# Mutational analysis of a nanobody designed against S-adenosylmethionine decarboxylase proenzyme

The target was S-adenosylmethionine decarboxylase proenzyme from Bacillota, the precursor of an enzyme of polyamine synthesis. The site comprised two helices rich in charged residues, together with an adjoining loop and strand. The structures and effects described here came from computation and remain experimentally unverified.

Target sequence: MRALGRHVLAEVYGCSFEILNDIKKVEEIMVKAALEAGAEIREVCFHKFSPQGVSGVVVISESHLAIHTWPELGYAAVDVFTCGERVNPWDACRYLTEKFKAADVHATEIERGVIEPPQAAAVNL

Starting nanobody sequence: QVQLQESGGGLVQAGGSLRLSCAASGTSIKFADMGWYRQAPGKQREWVAGITYTEDTEYADFVKGRFTISRDNAKNTVFLQMNSLKPEDTAVYYCNRLPLRYSGRRDPWGKGTQVTVSS

In silico complex, binder last:
């Protein structure tokens, strides 16, 4: 049995307020993390909150990366979801944690789309 | 697969201008950092200018103030406007993506476009 995707959930601690509160820098780091992992980027969408914080998504051919920052806590929640074998989500995680200058990272991988194959005949829902 | 095609070179008098184009196919440059490079006979290829996907630009000192890099993502194309050309600008000009920090990934080099500046 084979999962459709790999989903890395990363807790990123001890980051600089300045970096986590800078929408341009956060987008650049996330985009380059996807590229370093071998992903093909389709779209990006990033939003700056008042008084602080950034949320965003990088849509890739193999799924997505997402982030939400709490600059006041030096913390970011990061999702790296990939499908297929070409993109390694841990390569993206390594890049972004280095560039955010994280003091510590706690990350877990979850399998997504664990689906049993249909029986010998096609199945209509 | 991925191909980069440079064009717009030619013979020009010193003080003249040329505009180079680099059309990409087989890949999108929309989120890539792109650069121009040049290689004179007997020398190594050297970086000339770069443009990030967010359109921030950087230039080698020897071209600063004379060259302008730009991009048109809808045409999947990067440009180099070259003004106040000097004989020492004579070289084959190439474009490529800037290398990634860890992987060093690049596209295959194109054939380049010859720029010849006469005095």

Residues were numbered sequentially along each chain, without an antibody numbering scheme. All mutations were in the nanobody, and each variant was compared with its parent, the best design up to that point.

## F31W

Phe31 in CDR1 rested against target Val31, Ile41, Glu43 and Val44. Predicted binding by the F31W variant resembled that of the parent, which was retained. Tryptophan kept the valine and isoleucine contacts but lost Glu43, suggesting that this largely hydrophobic patch accepted a bigger ring without benefiting from it.

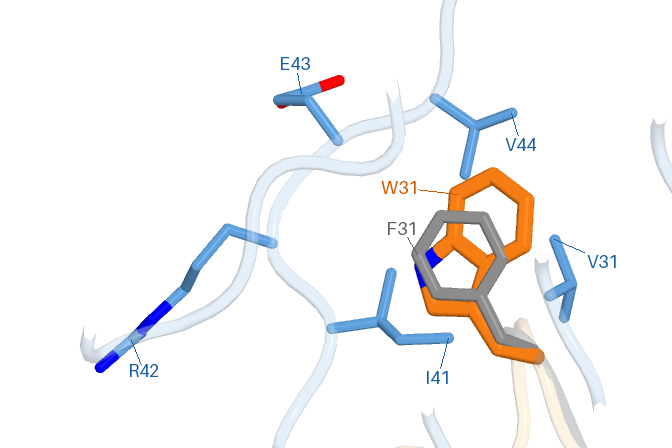
F31W near target Val31, Ile41 and Val44, with the old side chain in gray, the new one in orange and target residues in blue. Only one of the repeated predictions is pictured each time, with dashes for its possible hydrogen bonds; only those that persist from model to model count as bonds in the text.

## F31M

F31M placed a flexible hydrophobic chain where the ring had met the same patch. The model indicated that this mutation would probably compromise binding. No reliable binding arrangement emerged, so hydrophobicity alone may not have replaced a flat, rigid ring.

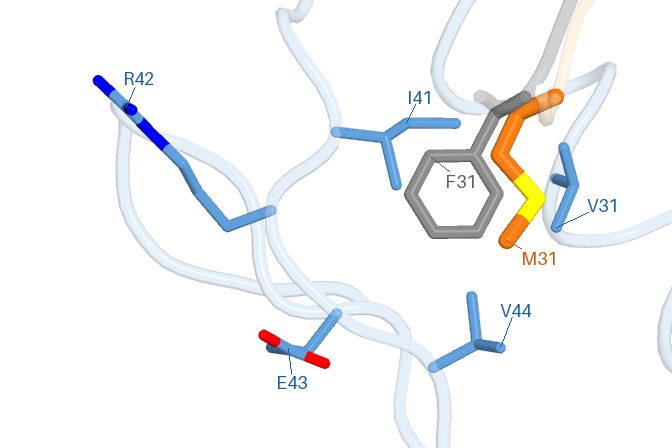
F31M beside target Val31, Ile41, Glu43 and Val44.

## F31S

F31S exchanged that ring for a small polar side chain. The variant was predicted to perform far worse than the parent. Its placement on the target was uncertain, and serine was presumably too small to cover the hydrophobic patch.

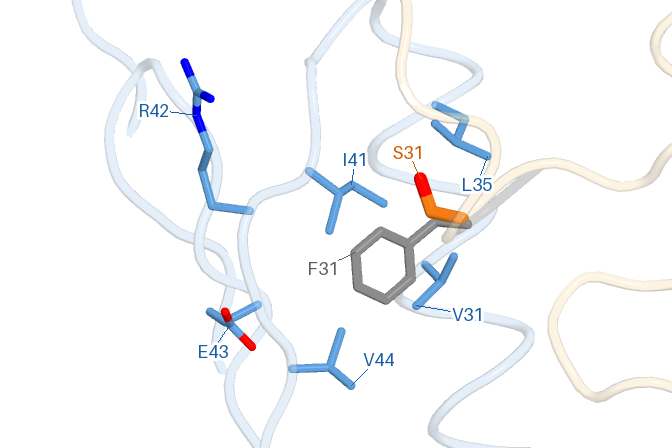
F31S laid onto the parent's pose, near target Val31, Ile41 and Val44.

## L100R

Leu100 in CDR3 lay against target Leu35 and Glu36. Carrying L100R, the nanobody was expected to bind worse than the parent. The model found no dependable pose. Arginine could in principle pair with target Glu36, but the loss of compact nonpolar packing probably mattered more.

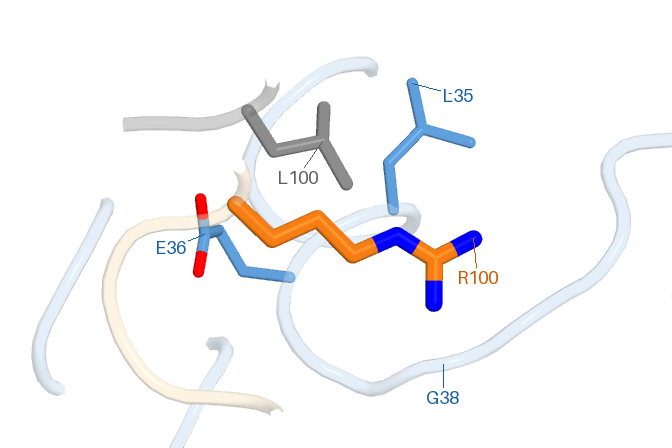
L100R with target Leu35, Glu36 and Gly38.

## L100Y

L100Y presented an aromatic ring in place of the leucine touching target Leu35 and Glu36. Modelled binding by this variant trailed that of the parent. The complex was again poorly defined, possibly because the bulkier ring did not fit the space leucine occupied.

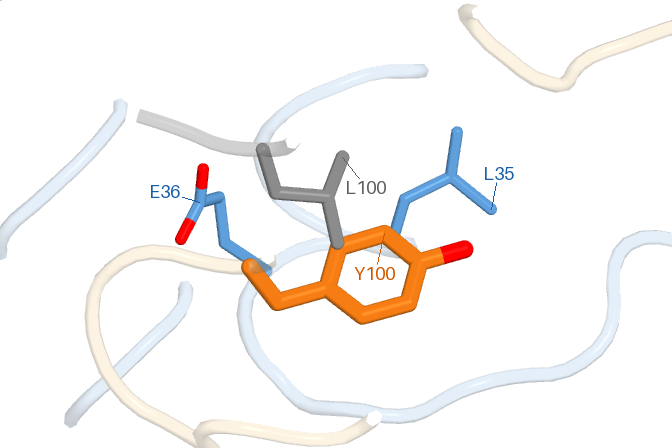
L100Y next to target Leu35 and Glu36.

## Y53T

Tyr53 in CDR2 hydrogen-bonded to target Glu27 and touched target Glu28 and Val31. With Y53T, binding was predicted to be severely compromised. The nanobody could not be placed with confidence. Threonine retained a hydroxyl but probably lacked the reach and surface of tyrosine.

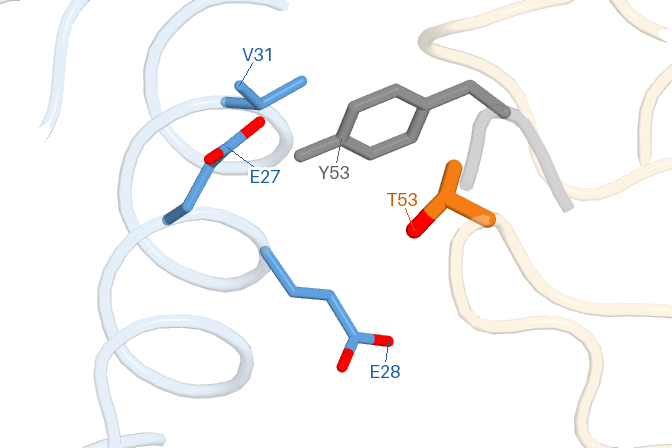
Y53T facing target Glu27, Glu28 and Val31.

## R106Q

R106Q neutralized a CDR3 arginine that had no persistent contact with the target. In the model, the variant performed better than the parent and replaced it. Glutamine made no persistent contact either, so the contacts did not explain the gain; an effect on loop shape or overall charge was possible.

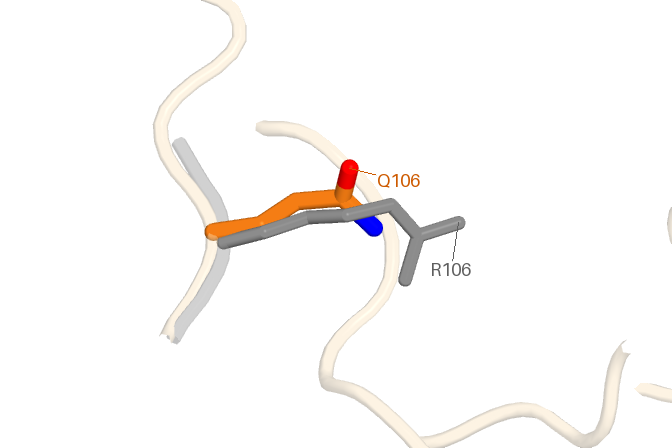
R106Q, with no target residue close enough to be drawn.

## Y102P

Tyr102 in CDR3 formed a backbone hydrogen bond to target Glu36, hydrogen-bonded to target Glu98, and lay against target Glu36, Arg94 and Tyr95. Carrying Y102P, the nanobody was predicted to bind worse than the parent.

Proline did not engage the target, and neighboring Arg101 lost its contacts with target Glu36 and Tyr95. Contacts shifted elsewhere too, bringing nanobody Asp33 near the like-charged target Glu28. Proline restricts the backbone and lacks an amide hydrogen, which probably disrupted the loop's hold on Glu36.

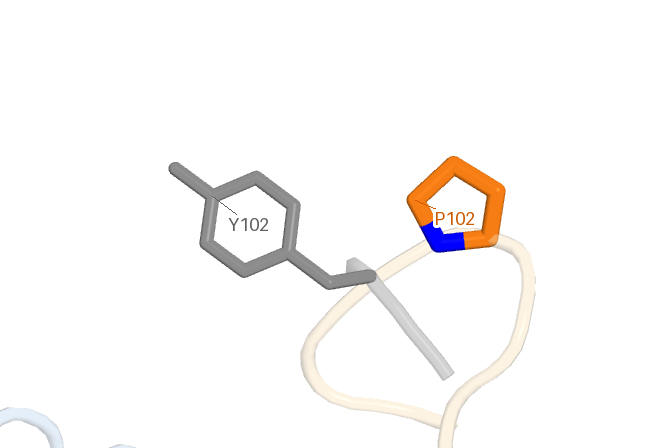
Y102P with the parent laid onto the new pose and no target residue close enough to be drawn.

## A32I/Y102D

A32I enlarged a CDR1 residue with no stable target contact, while Y102D replaced the tyrosine spanning target Glu36, Arg94, Tyr95 and Glu98. Predicted binding by the double variant surpassed that of the parent, and both mutations were carried forward.

Ile32 stayed clear of the target. Asp102 kept the backbone bond to target Glu36, although its charge lay close to both Glu36 and Glu98. Nanobody Ser103 gained backbone and side-chain hydrogen bonds to target Glu36, which may have offset that repulsion, and Phe31 lost its contact with target Val31. Neither mutation could be credited individually.

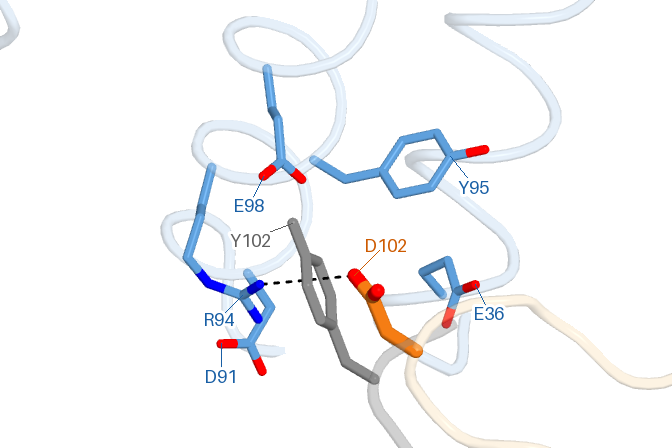
Y102D in the A32I/Y102D variant, with target Glu36, Arg94, Tyr95 and Glu98.

## R101E

Arg101 in CDR3 made a backbone hydrogen bond to target Glu36, touched target Tyr95 and formed a salt bridge with target Glu98, but also sat near target Lys99. The model indicated that R101E would probably improve binding, and the variant became the parent.

Glutamate preserved the backbone bond and formed a salt bridge with target Lys99, while Asp102 gained contact with target Tyr95. The charge reversal likely helped by turning repulsion from the lysine into attraction, even at the cost of the Glu98 pairing.

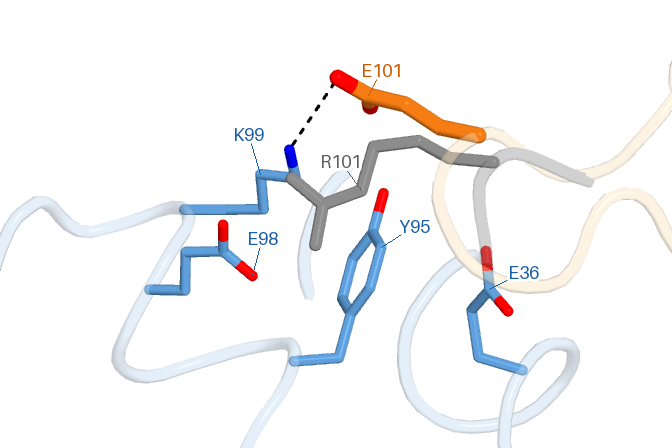
R101E among target Glu36, Tyr95, Glu98 and Lys99.

## T27I/Y53H

T27I altered a CDR1 residue with no lasting target contact, and Y53H replaced the tyrosine that bonded to target Glu27 and touched target Val31. The variant was predicted to perform far worse than the parent. Histidine kept both interactions and Ile27 added none, so the contacts neither explained the decline nor showed which mutation caused it.

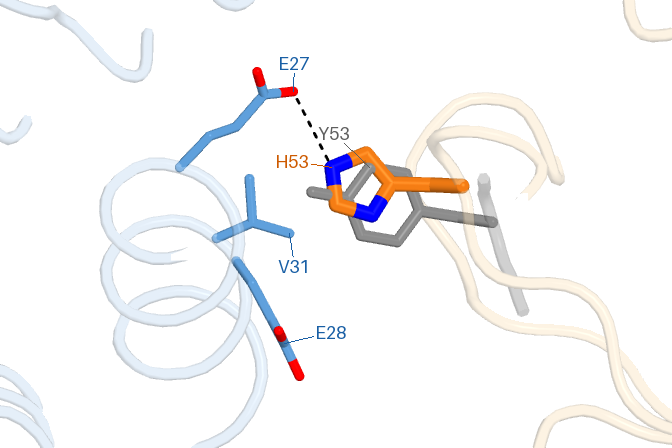
Y53H in the T27I/Y53H variant, with target Glu27, Glu28 and Val31.

## L100I

L100I substituted an isomer for the leucine lying against target Leu35 and Glu36. Carrying this mutation, the nanobody was expected to bind worse than the parent. Isoleucine touched only Glu36, and Ser103 lost both of its hydrogen bonds to that target residue. Branching closer to the backbone probably shortened the side chain's reach and disturbed the loop.

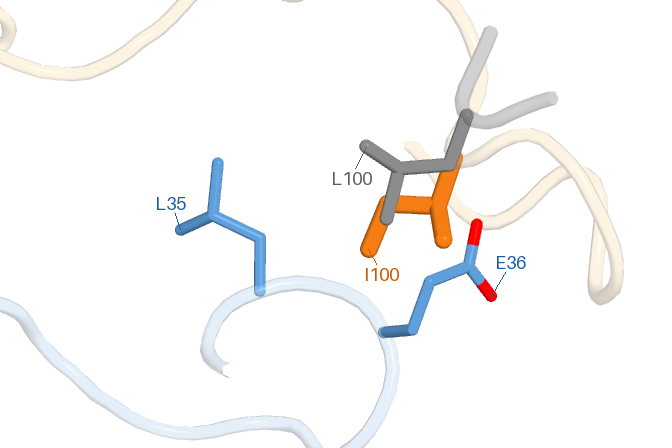
L100I beside target Leu35 and Glu36.

## Y53D

Y53D introduced a short acidic side chain where tyrosine met target Glu27 and Val31. Computed binding by the variant trailed far behind that of the parent. Asp53 held no stable contact, and nanobody Asp56 lost its salt bridge with target Lys24; a new hydrogen bond from Arg105 to the target Glu36 backbone did not compensate. Aspartate was probably both too short and repelled by target Glu27 and Glu28.

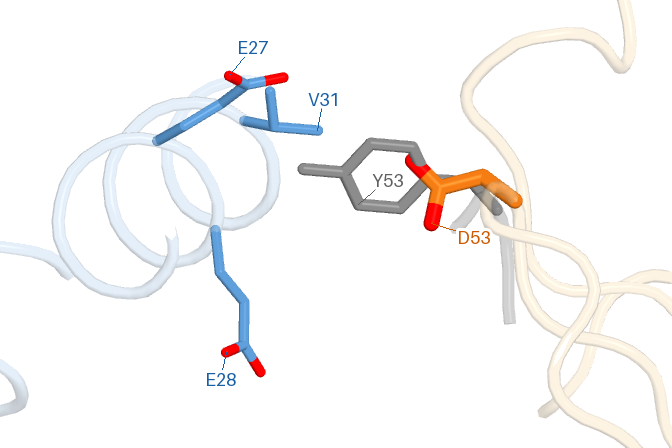
Y53D opposite target Glu27, Glu28 and Val31.

## D102Y

D102Y restored the original tyrosine. In the parent, Asp102 made a backbone bond to target Glu36, touched target Tyr95 and paired with target Lys99, but lay near the negative charges of target Glu36 and Glu98. The reversion was predicted to improve binding and was carried forward.

Tyrosine kept the backbone bond, rested on target Glu36, Tyr95 and Glu98, and hydrogen-bonded to Glu98. Relief of repulsion and broader packing likely outweighed the loss of the Lys99 pairing and of the salt bridge between Asp56 and target Lys24. This hinted that A32I had driven the earlier double variant's gain, although the intervening R101E left that uncertain.

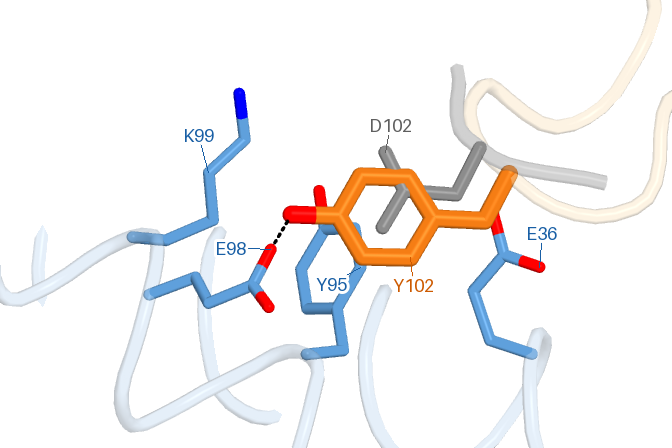
D102Y with target Glu36, Tyr95, Glu98 and Lys99.

## S103M

Ser103 in CDR3 hydrogen-bonded to target Glu36 through both backbone and side chain. In the model, the S103M variant performed far worse than the parent. Methionine kept the backbone bond and touched target Glu36 and Gly38, but lost the side-chain bond, and Tyr102 no longer rested on target Glu98. Ile32 reached target Leu35 and Asp56 regained its salt bridge, yet these gains apparently could not replace a small hydroxyl-bearing residue beside Glu36.

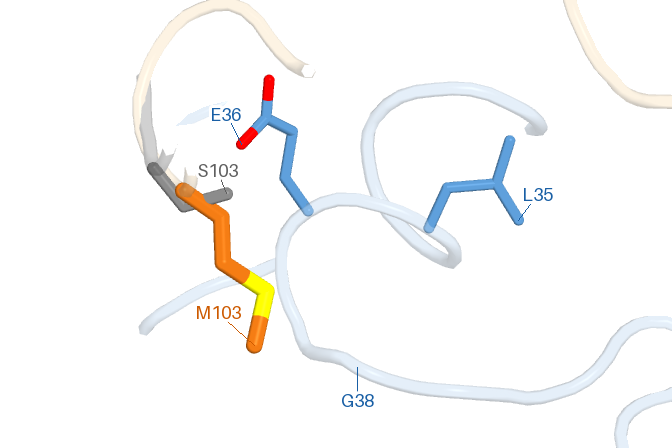
S103M near target Leu35, Glu36 and Gly38.

## D33Q/E101R

D33Q removed the CDR1 aspartate that formed a salt bridge with target Lys32, and E101R reverted the glutamate paired with target Lys99. Carrying both, the nanobody was predicted to bind far worse than the parent. No trustworthy pose was obtained. Removing both acidic partners of the lysines was a plausible cause, but the share of each mutation was unresolved.

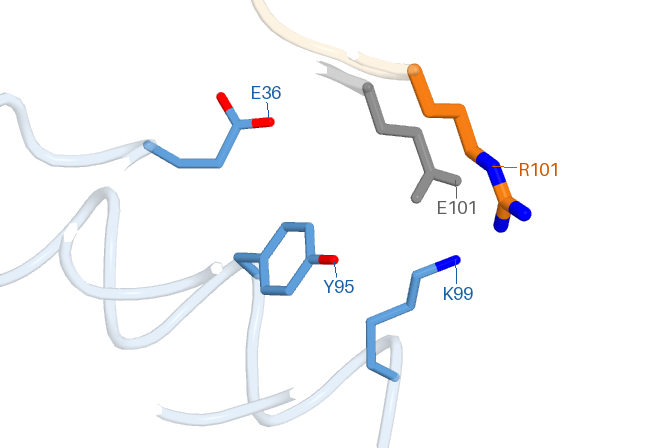
E101R in the D33Q/E101R variant laid onto the parent's pose, with target Glu36, Tyr95 and Lys99.

## D33K

D33K alone reversed the charge of the residue paired with target Lys32. Predicted binding by this variant fell far below that of the parent. The model did not settle on a complex, consistent with a salt bridge having been replaced by repulsion between two lysines.

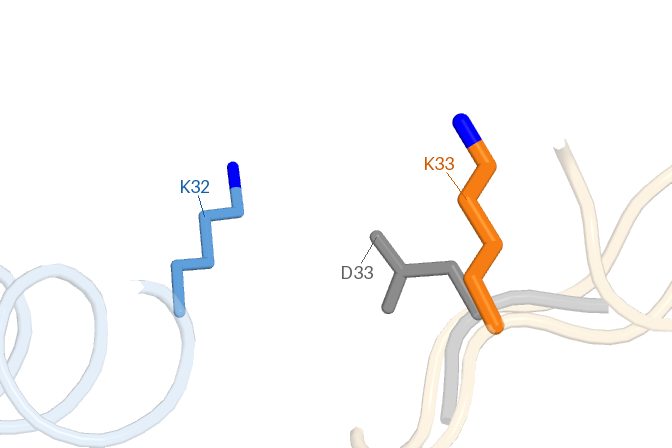
D33K facing target Lys32.

## F31Q

In the current parent, Phe31 lay against target Ile41, Glu43 and Val44. The model indicated that F31Q would probably compromise binding. Glutamine touched target Val31, Ile41 and Val44, and nanobody Thr54 gained contact with target Lys24. The patch was therefore still reached, but a polar amide likely suited it less well than an aromatic ring.

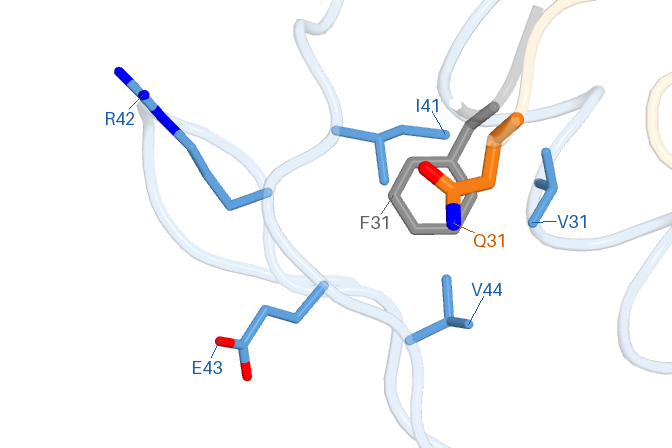
F31Q against target Val31, Ile41 and Val44.

## Final design and requirements of the site

The best design was A32I/R101E/R106Q, with tyrosine restored at position 102. It was predicted to bind far better than the starting nanobody, and its interface was modelled with confidence.

Final sequence: QVQLQESGGGLVQAGGSLRLSCAASGTSIKFIDMGWYRQAPGKQREWVAGITYTEDTEYADFVKGRFTISRDNAKNTVFLQMNSLKPEDTAVYYCNRLPLEYSGRQDPWGKGTQVTVSS

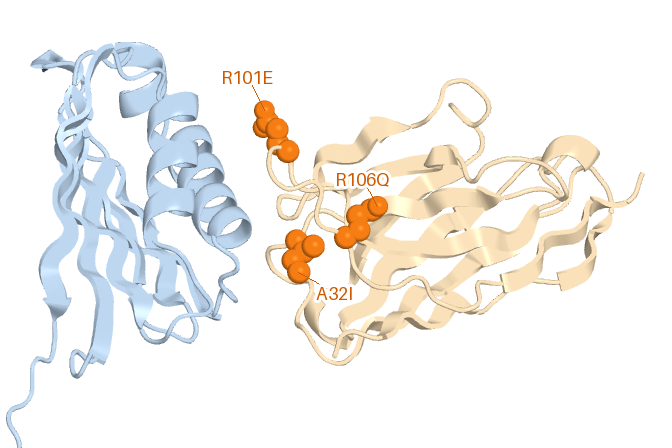
The final complex, with the target in pale blue, the nanobody in pale orange and side chains that differ from the start as orange spheres.

The predictions favored an aromatic residue at nanobody position 31, phenylalanine or tryptophan, over the patch around target Ile41 and Val44. They favored tyrosine at 53, reaching target Glu27 and Val31, and acidic residues at 33 and 101, pairing with target Lys32 and Lys99.

In CDR3, the preferred arrangement centered on target Glu36, which was hydrogen-bonded by the backbone of residues 101 to 103. Leucine at 100 covered target Leu35, tyrosine at 102 engaged target Tyr95 and Glu98, and serine at 103 added a side-chain bond to Glu36. Nanobody Arg105 also bonded to the target Leu35 backbone, although it was never varied. Ile32 and Gln106 were retained without a direct role in contact.

The predictions disfavored nonaromatic residues at 31, short side chains at 53, positive charge facing either lysine, bulkier or β-branched replacements for Leu100, proline at 102 and methionine at 103.